# Nanobody substitutions against a START-like domain-containing protein

The target was a START-like domain-containing protein from Bacteroidota.

Target sequence: MQTKEKYQLEVTVNASPQLLYQYISTPAGLASWYADDVRANEEIYTFVWNGVEEAAQILRKKLDDHIRFHWEDDNDASTYFEIKINVNDMTQEVSLIITDFALPNEIEEAKQLWELQINDLKAKIGAN

Starting nanobody, numbered sequentially: QLQLVESGGGLVQAGGSLRLSCTASGFGPTTGWFRQGPGKEREFVASITALRGTTYYADSVKGRFTISRDNAKNTLYLQMNSLKSEDTAVYYCATTKELINEPLKVSDIDYWGKGTRVTVSS

This is the structural model for those sequences.
């Protein structure tokens, strides 16, 4: 059996943590760059791509800092994806750190997709 | 500044019960109990989330301990039944600014109480 492995990437985003948190943590914010539509019922978010619904539960969140989800249909309970806002103490540069899980042979493609989606976020909020 | 104050500890015979309380000026999104036995590391006991009231328990206490929260009184409770000598420990109230929908680790905690001592005699 193949198991998913953890991977991480970091993308600089020139925006305040408070603004970024609105886009990474709310249904409306996520629907603007990550998915075609996002609905929430309490701590379950339903993401929609091309009419296909994928439900995820919030595992962890902290205001202006991060949100972490587990896909409900993923039988590996140890998997998640997380979007974390990072502020470099020395330069005050802001970035998004993505932690996610994928099969080893899919990790590079997954990273490229994240970078494209985050570039769309940057364009929408004027943080190029 | 959060302050957590535990009470309700004491000496009890094995098989007995105790109810611990923790009062706070305000709890974070996730709050719980840890304990530290003689010569042991601090370990997770139970937690509860503020919004949904979702609870998690260490395997060693499941079915014997019940965590609950009274939001109106800013008070957290731990009902401990069927106590065993291995439950002897200092019990700590703990809270975090993070919402956590899984068992807590010591590294998750932002604020700790001073602890209340529980001794279970045979």
């Amino acid at each position: 059996m193949q198991t998913k492995e953890k991977y991480q990437l970091e993308v600089t985003v020139n925006a305040s943590p408070q603004l970024l948190y609105q886009y990474i943590s709310t249904p409306a914010g996520l629907a603007s760059w990550y998915a075609d539509d996002v609905r929430a019922n309490e701590e379950i978010y339903t993401f929609v791509w091309n009419g296909v619904e994928e439900a995820a539960q919030i595992l962890r969140k902290k205001l202006d800092d991060h949100i972490r989800f587990h896909w409900e249909d993923d039988n590996d309970a140890s998997t998640y994806f997380e979007i974390k806002i990072n502020v470099n103490d020395m330069t005050q540069e802001v970035s998004l750190i993505i932690t996610d899980f994928a099969l080893p042979n899919e990790i590079e493609e997954a990273k490229q997709l994240w970078e494209l989606q985050i570039n769309d976020l940057k364009a929408k909020i004027g943080a190029n | 500044q959060l302050q957590l104050v535990e009470s309700g500890g004491g000496l009890v015979q094995a098989g007995g019960s105790l109810r611990l309380s923790c009062t706070a000026s305000g709890f974070g999104p996730t709050t719980g109990w840890f304990r530290q036995g003689p010569g042991k590391e601090r370990e997770f006991v139970a937690s509860i989330t503020a919004l949904r009231g979702t609870t998690y328990y260490a395997d060693s206490v499941k079915g014997r301990f019940t965590i609950s929260r009274d939001n109106a009184k800013n008070t957290l409770y731990l009902q401990m039944n069927s106590l065993k000598s291995e439950d002897t420990a200092v019990y700590y109230c703990a809270t975090t600014k993070e919402l956590i929908n899984e068992p807590l680790k010591v590294s998750d905690i932002d604020y700790w109480g001073k602890g209340t001592r529980v001794t279970v005699s045979s």

All structures and binding changes were computed predictions, not laboratory measurements.

## Lys97Trp + Glu98Tyr

Lys97Trp + Glu98Tyr was predicted to weaken binding greatly relative to the starting design. Binder Glu98 had formed a salt bridge with target Arg60 and a hydrogen bond with target His66, while binder Lys97 only grazed the surface. The candidate could not be placed reliably, perhaps because it lost an acid suited to this basic patch.

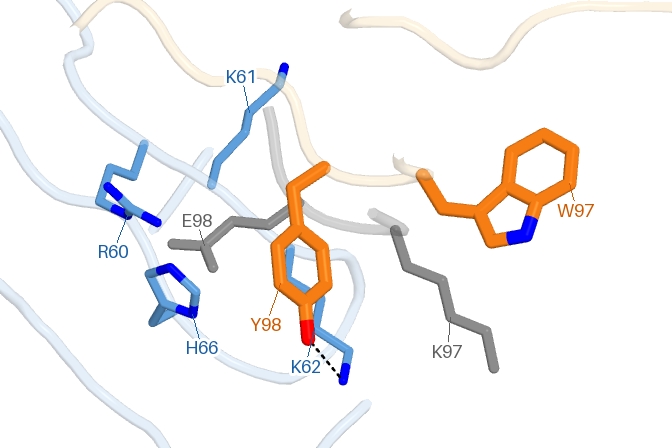
Lys97Trp + Glu98Tyr, with old side chains gray, new ones orange, and target Arg60, Lys61, Lys62 and His66 blue. Dashes in these pictures mark polar contacts in a single prediction; some don't hold up in repeat predictions, and the text doesn't count them.

## Ile100Gln + Asn101Arg

Ile100Gln + Asn101Arg was predicted to be very damaging. Binder Ile100 had rested against target Arg60, and binder Asn101 had hydrogen-bonded to target Glu43 and the backbone of Ile58 and Leu59. No dependable binding mode emerged. Arginine may be too long to reproduce asparagine's close-range bonds.

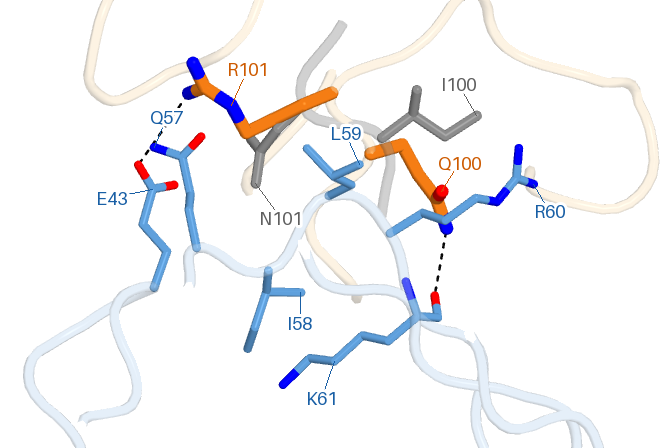
Ile100Gln + Asn101Arg beside target Glu43, Ile58, Leu59 and Arg60.

## Leu51Phe + Ile100Val

The Leu51Phe + Ile100Val candidate was predicted to bind more weakly. Valine preserved isoleucine's packing against target Arg60, while phenylalanine lost leucine's marginal contact with target Glu43. These small differences did not explain the decline.

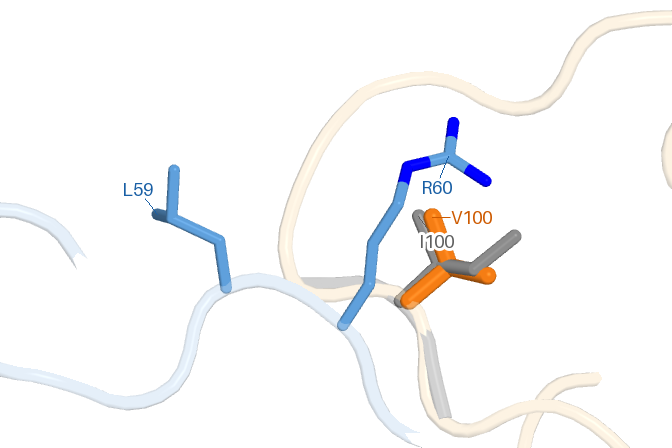
Ile100Val beside target Leu59 and Arg60.

## Arg52Tyr + Glu102Trp

Arg52Tyr + Glu102Trp was predicted to destabilize the complex severely. Two salt bridges disappeared: binder Arg52 with target Glu42, and binder Glu102 with target Arg60. Tyrosine lay against the target's Glu42–Glu43 loop, but tryptophan made only glancing contacts. Binder Glu98 also lost packing against target Arg60 and His66, suggesting that the disturbance spread.

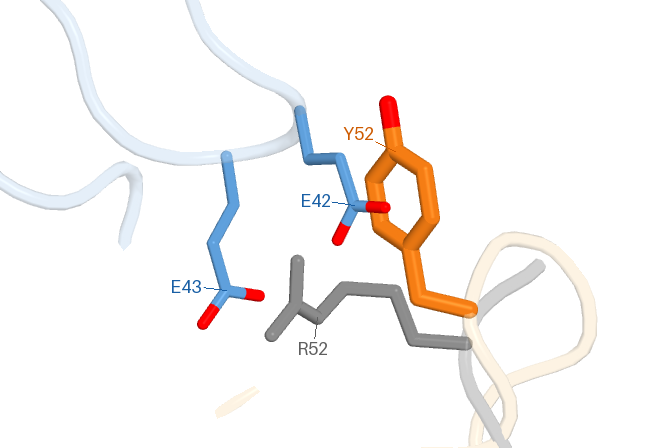
Arg52Tyr beside target Glu42 and Glu43.

## Leu99Tyr + Asn101Thr

Leu99Tyr + Asn101Thr was predicted to impair binding. Binder positions 99 and 101 kept their main-chain hydrogen bonds to target Lys61 and Leu59, respectively. Tyrosine gained a hydrogen bond to target Glu43, but threonine lost asparagine's bond to that residue and its packing against Leu59, apparently an unfavorable trade.

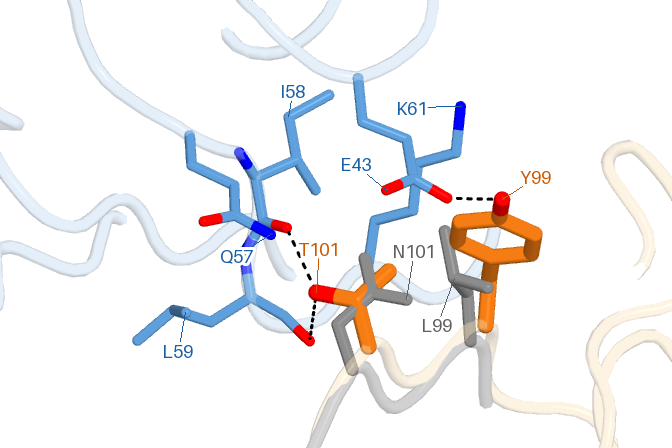
Leu99Tyr + Asn101Thr near target Glu43, Ile58, Leu59 and Lys61.

## Leu99Lys + Ile100Glu

With Leu99Lys + Ile100Glu, the nanobody was predicted to bind much more weakly. The original side chains had packed against target Lys61 and Arg60, and the candidate had no trustworthy placement. Lysine and arginine have hydrocarbon stems, which here may favor nonpolar neighbors over charged ones.

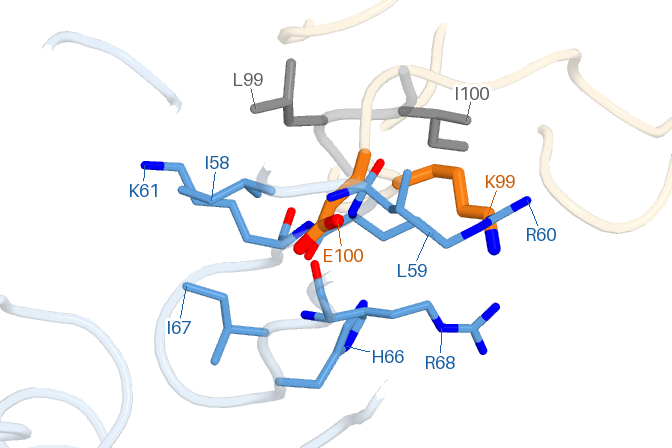
Leu99Lys + Ile100Glu overlaid on the earlier design's pose, near target Arg60 and Lys61.

## Arg52Gln + Ile100Val

Arg52Gln + Ile100Val was predicted to strengthen binding, and became the best design so far. Glutamine gave up the salt bridge to target Glu42 but packed against both Glu42 and Glu43, while valine stayed against target Arg60. That salt bridge therefore seemed dispensable. Ile100Val had also appeared in a weaker candidate, so the accompanying substitution mattered.

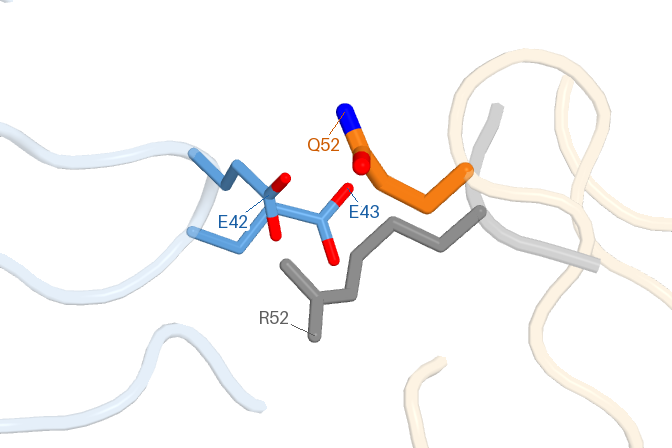
Arg52Gln beside target Glu42 and Glu43.

## Gln52Arg + Glu102Arg

Against this new background, Gln52Arg + Glu102Arg was predicted to be highly damaging. The binding mode became uncertain. Binder Arg52 had been accommodated before, so suspicion fell on Glu102Arg, which replaced a salt-bridge partner of target Arg60 with a like charge.

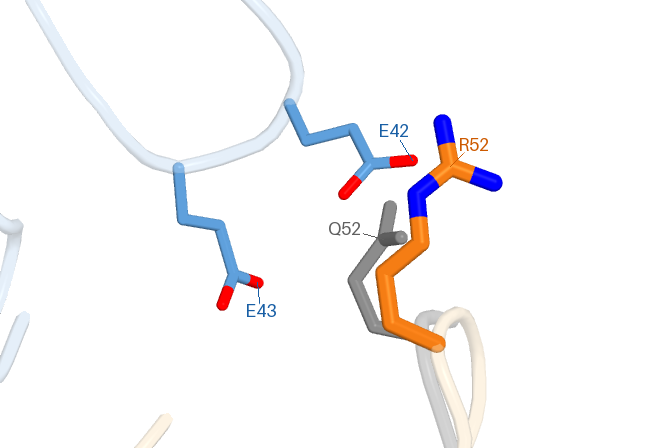
Gln52Arg overlaid on the earlier design's pose, near target Glu42 and Glu43.

## Lys97Tyr + Asn101Arg

Lys97Tyr + Asn101Arg was predicted to impair binding sharply. Tyrosine remained peripheral. Arginine kept the main-chain bond to target Leu59 and lay against Glu43 and Leu59, but lost asparagine's hydrogen bonds to target Glu43 and Ile58. Binder Gln52 also stopped packing against Glu43. Bulk seemed a poor replacement for well-placed polar groups.

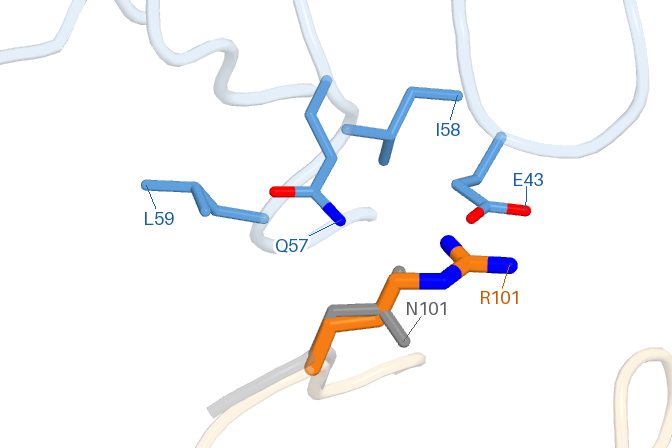
Asn101Arg near target Glu43, Ile58 and Leu59.

## Asn101Ser + Pro103Ile

Asn101Ser + Pro103Ile was predicted to destabilize the complex greatly. No reliable arrangement was found. Serine may be too short to span target Glu43 and the Ile58 backbone as asparagine had. Binder Pro103 had made no consistent target contact, but its rigid ring may have shaped the binding loop.

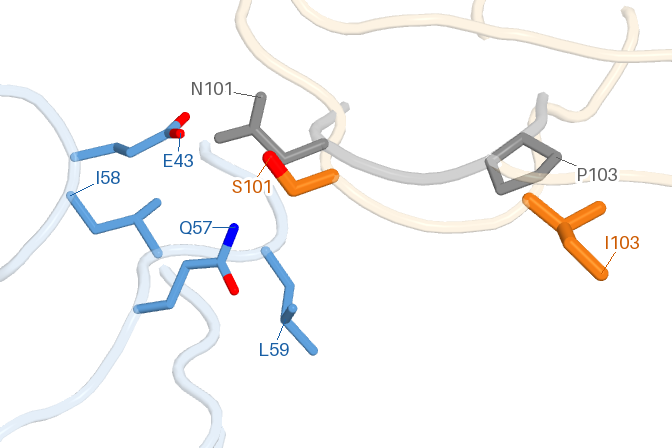
Asn101Ser + Pro103Ile with target Glu43, Ile58 and Leu59.

## Leu99Tyr + Asn101Met

The candidate carrying Leu99Tyr + Asn101Met was predicted to bind more weakly. Both main-chain bonds survived, and binder Glu102 gained packing against target Arg60. However, tyrosine lacked the contact with target Glu43 that leucine made in this background, and methionine lacked asparagine's hydrogen bonds to target Glu43 and Ile58. Either loss could have contributed.

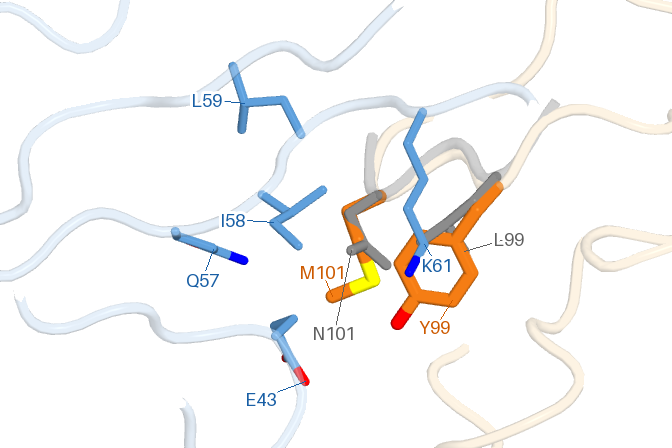
Leu99Tyr + Asn101Met near target Glu43, Ile58, Leu59 and Lys61.

## Gln52Leu + Lys97Asp

Gln52Leu + Lys97Asp was predicted to be advantageous, and both substitutions were carried forward. The contacts gave no clear reason: leucine rested against target Glu42 and Glu43 as glutamine had, and binder position 97 still only brushed target Lys62. Leucine may have suited the glutamates' carbon stems, or aspartate the nearby positive charge.

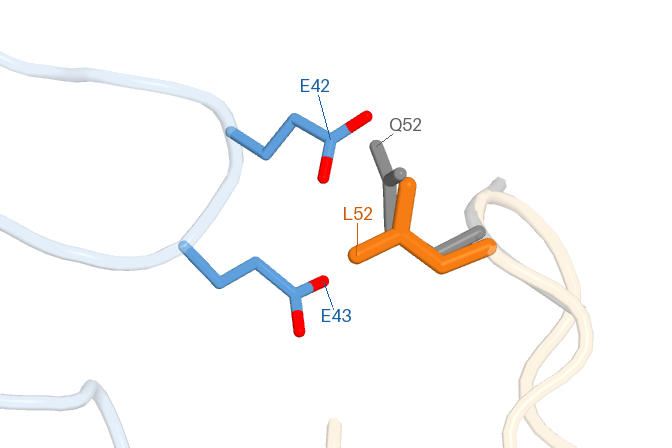
Gln52Leu beside target Glu42 and Glu43.

## Asp97Glu + Leu99Val

Asp97Glu + Leu99Val was predicted to weaken binding relative to the best design so far. The longer glutamate reached target Lys62 to form a salt bridge, and valine retained leucine's packing and main-chain bond with target Lys61. The contacts left the decline unexplained, a reminder that an extra salt bridge guarantees nothing.

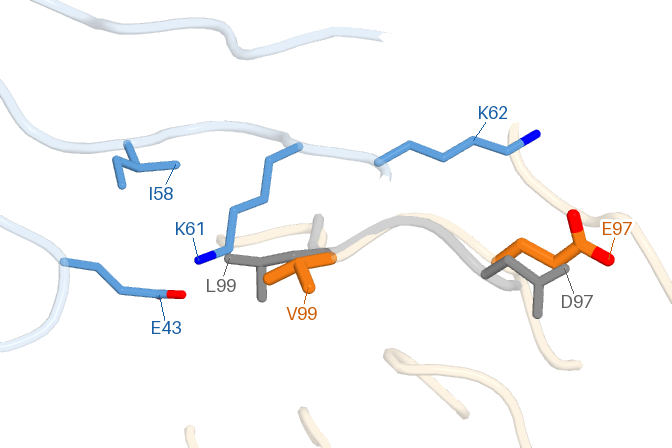
Asp97Glu + Leu99Val near target Lys61 and Lys62.

## Pro29Ala + Leu51Ser

Pro29Ala + Leu51Ser was predicted to stabilize the complex, and the pair was kept. Binder Leu51 had made no persistent contact, whereas serine's small polar side chain hydrogen-bonded to target Glu43. That bond plausibly helped. Binder position 29 had no regular contact before or after, although an effect on loop shape remained possible.

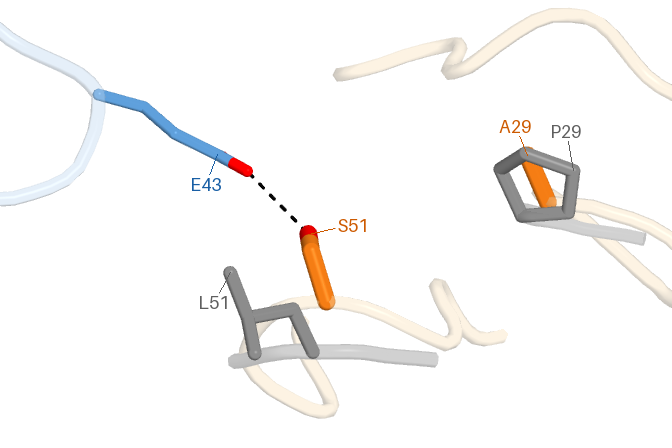
Pro29Ala + Leu51Ser with target Glu43.

## Leu52Asp + Leu99Phe

Leu52Asp + Leu99Phe was predicted to be damaging. Aspartate replaced leucine's packing with a negative charge beside target Glu42 and Glu43. Phenylalanine spread its contacts across target Glu43 and Ile58 through Lys61, but binder Asn101 lost its hydrogen bond to Glu43. Repulsion and the missing bond may have outweighed the added packing.

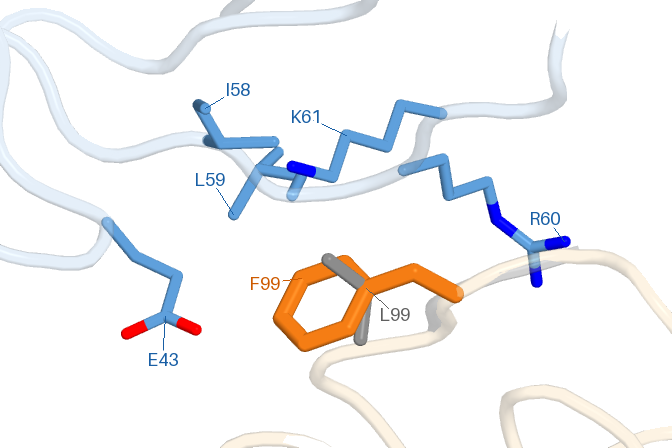
Leu99Phe near target Glu43 and Ile58 through Lys61.

## Leu52Lys + Val100Tyr

With Leu52Lys + Val100Tyr, the nanobody was predicted to bind far more weakly. Leucine had packed against the target's acidic loop and valine against target Arg60, and the candidate could not be positioned with confidence. Because binder position 52 had accommodated a positive charge earlier, tyrosine's bulk was a plausible but unproven cause.

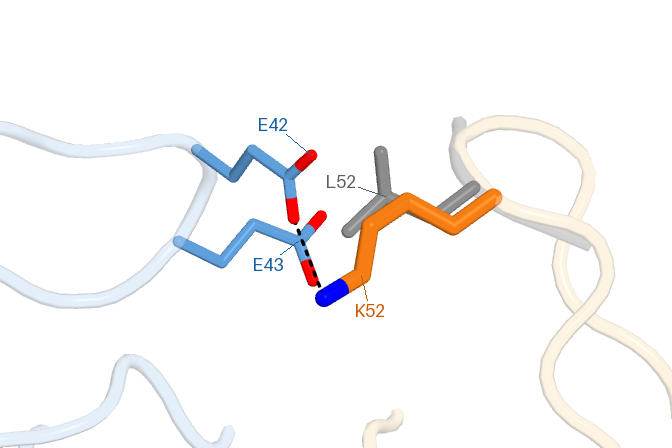
Leu52Lys beside target Glu42 and Glu43.

## Glu98Leu + Leu99Gln

Glu98Leu + Leu99Gln was predicted to weaken binding severely. Binder Leu98 merely skimmed the basic patch, losing glutamate's salt bridge to target Arg60 and hydrogen bond to His66. Glutamine kept the contacts with target Lys61 and added a hydrogen bond to target Glu43, so the missing acid was the likelier problem.

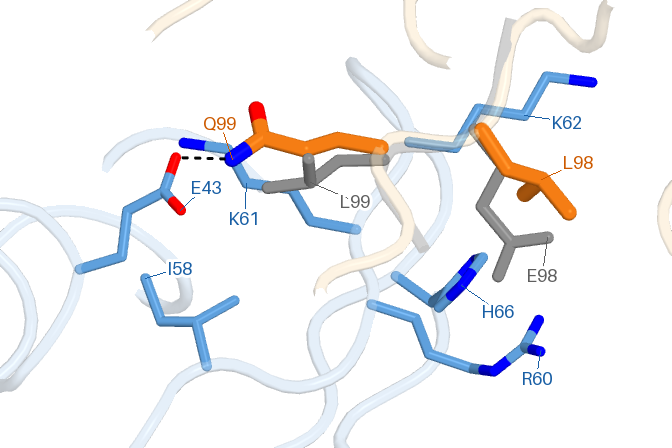
Glu98Leu + Leu99Gln near target Glu43, Arg60, Lys61, Lys62 and His66.

## The best design and what the target favored

The best design overall carried Pro29Ala + Leu51Ser + Arg52Leu + Lys97Asp + Ile100Val. It was predicted to bind much more tightly than the start, with a confidently modelled interface.

Final sequence: QLQLVESGGGLVQAGGSLRLSCTASGFGATTGWFRQGPGKEREFVASITASLGTTYYADSVKGRFTISRDNAKNTLYLQMNSLKSEDTAVYYCATTDELVNEPLKVSDIDYWGKGTRVTVSS

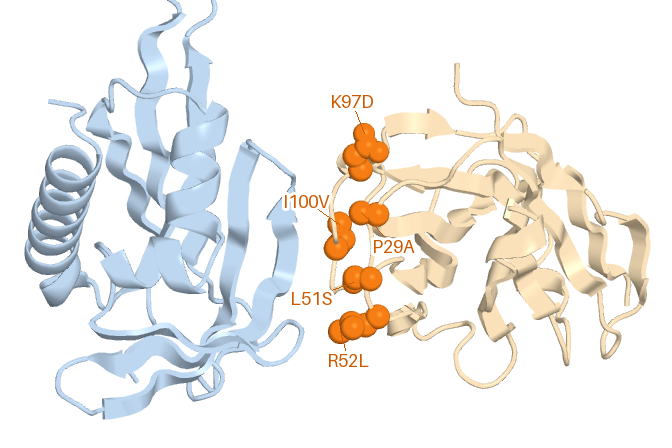
The final complex, with the target pale blue, the binder pale orange and side chains differing from the start as orange spheres.

The predictions favored a binder loop paired with the target strand, through main-chain bonds from binder Leu99 and Asn101 to target Lys61 and Leu59. Medium-sized aliphatic side chains at binder positions 99 and 100 supplied packing, and Asn101 linked the strand to target Glu43. Acidic binder residues Glu98, Glu102 and Asp108 all formed salt bridges with target Arg60. At the target's acidic loop, the favored binder residues were neutral: a small hydrogen-bond donor at 51 and leucine at 52.

The predictions argued against removing the binder's acids at 98 or 102, replacing Leu99 or Asn101, putting a polar or aromatic residue at 100, or placing an acid at 52. Since substitutions always came in pairs, each single-position preference remained an inference.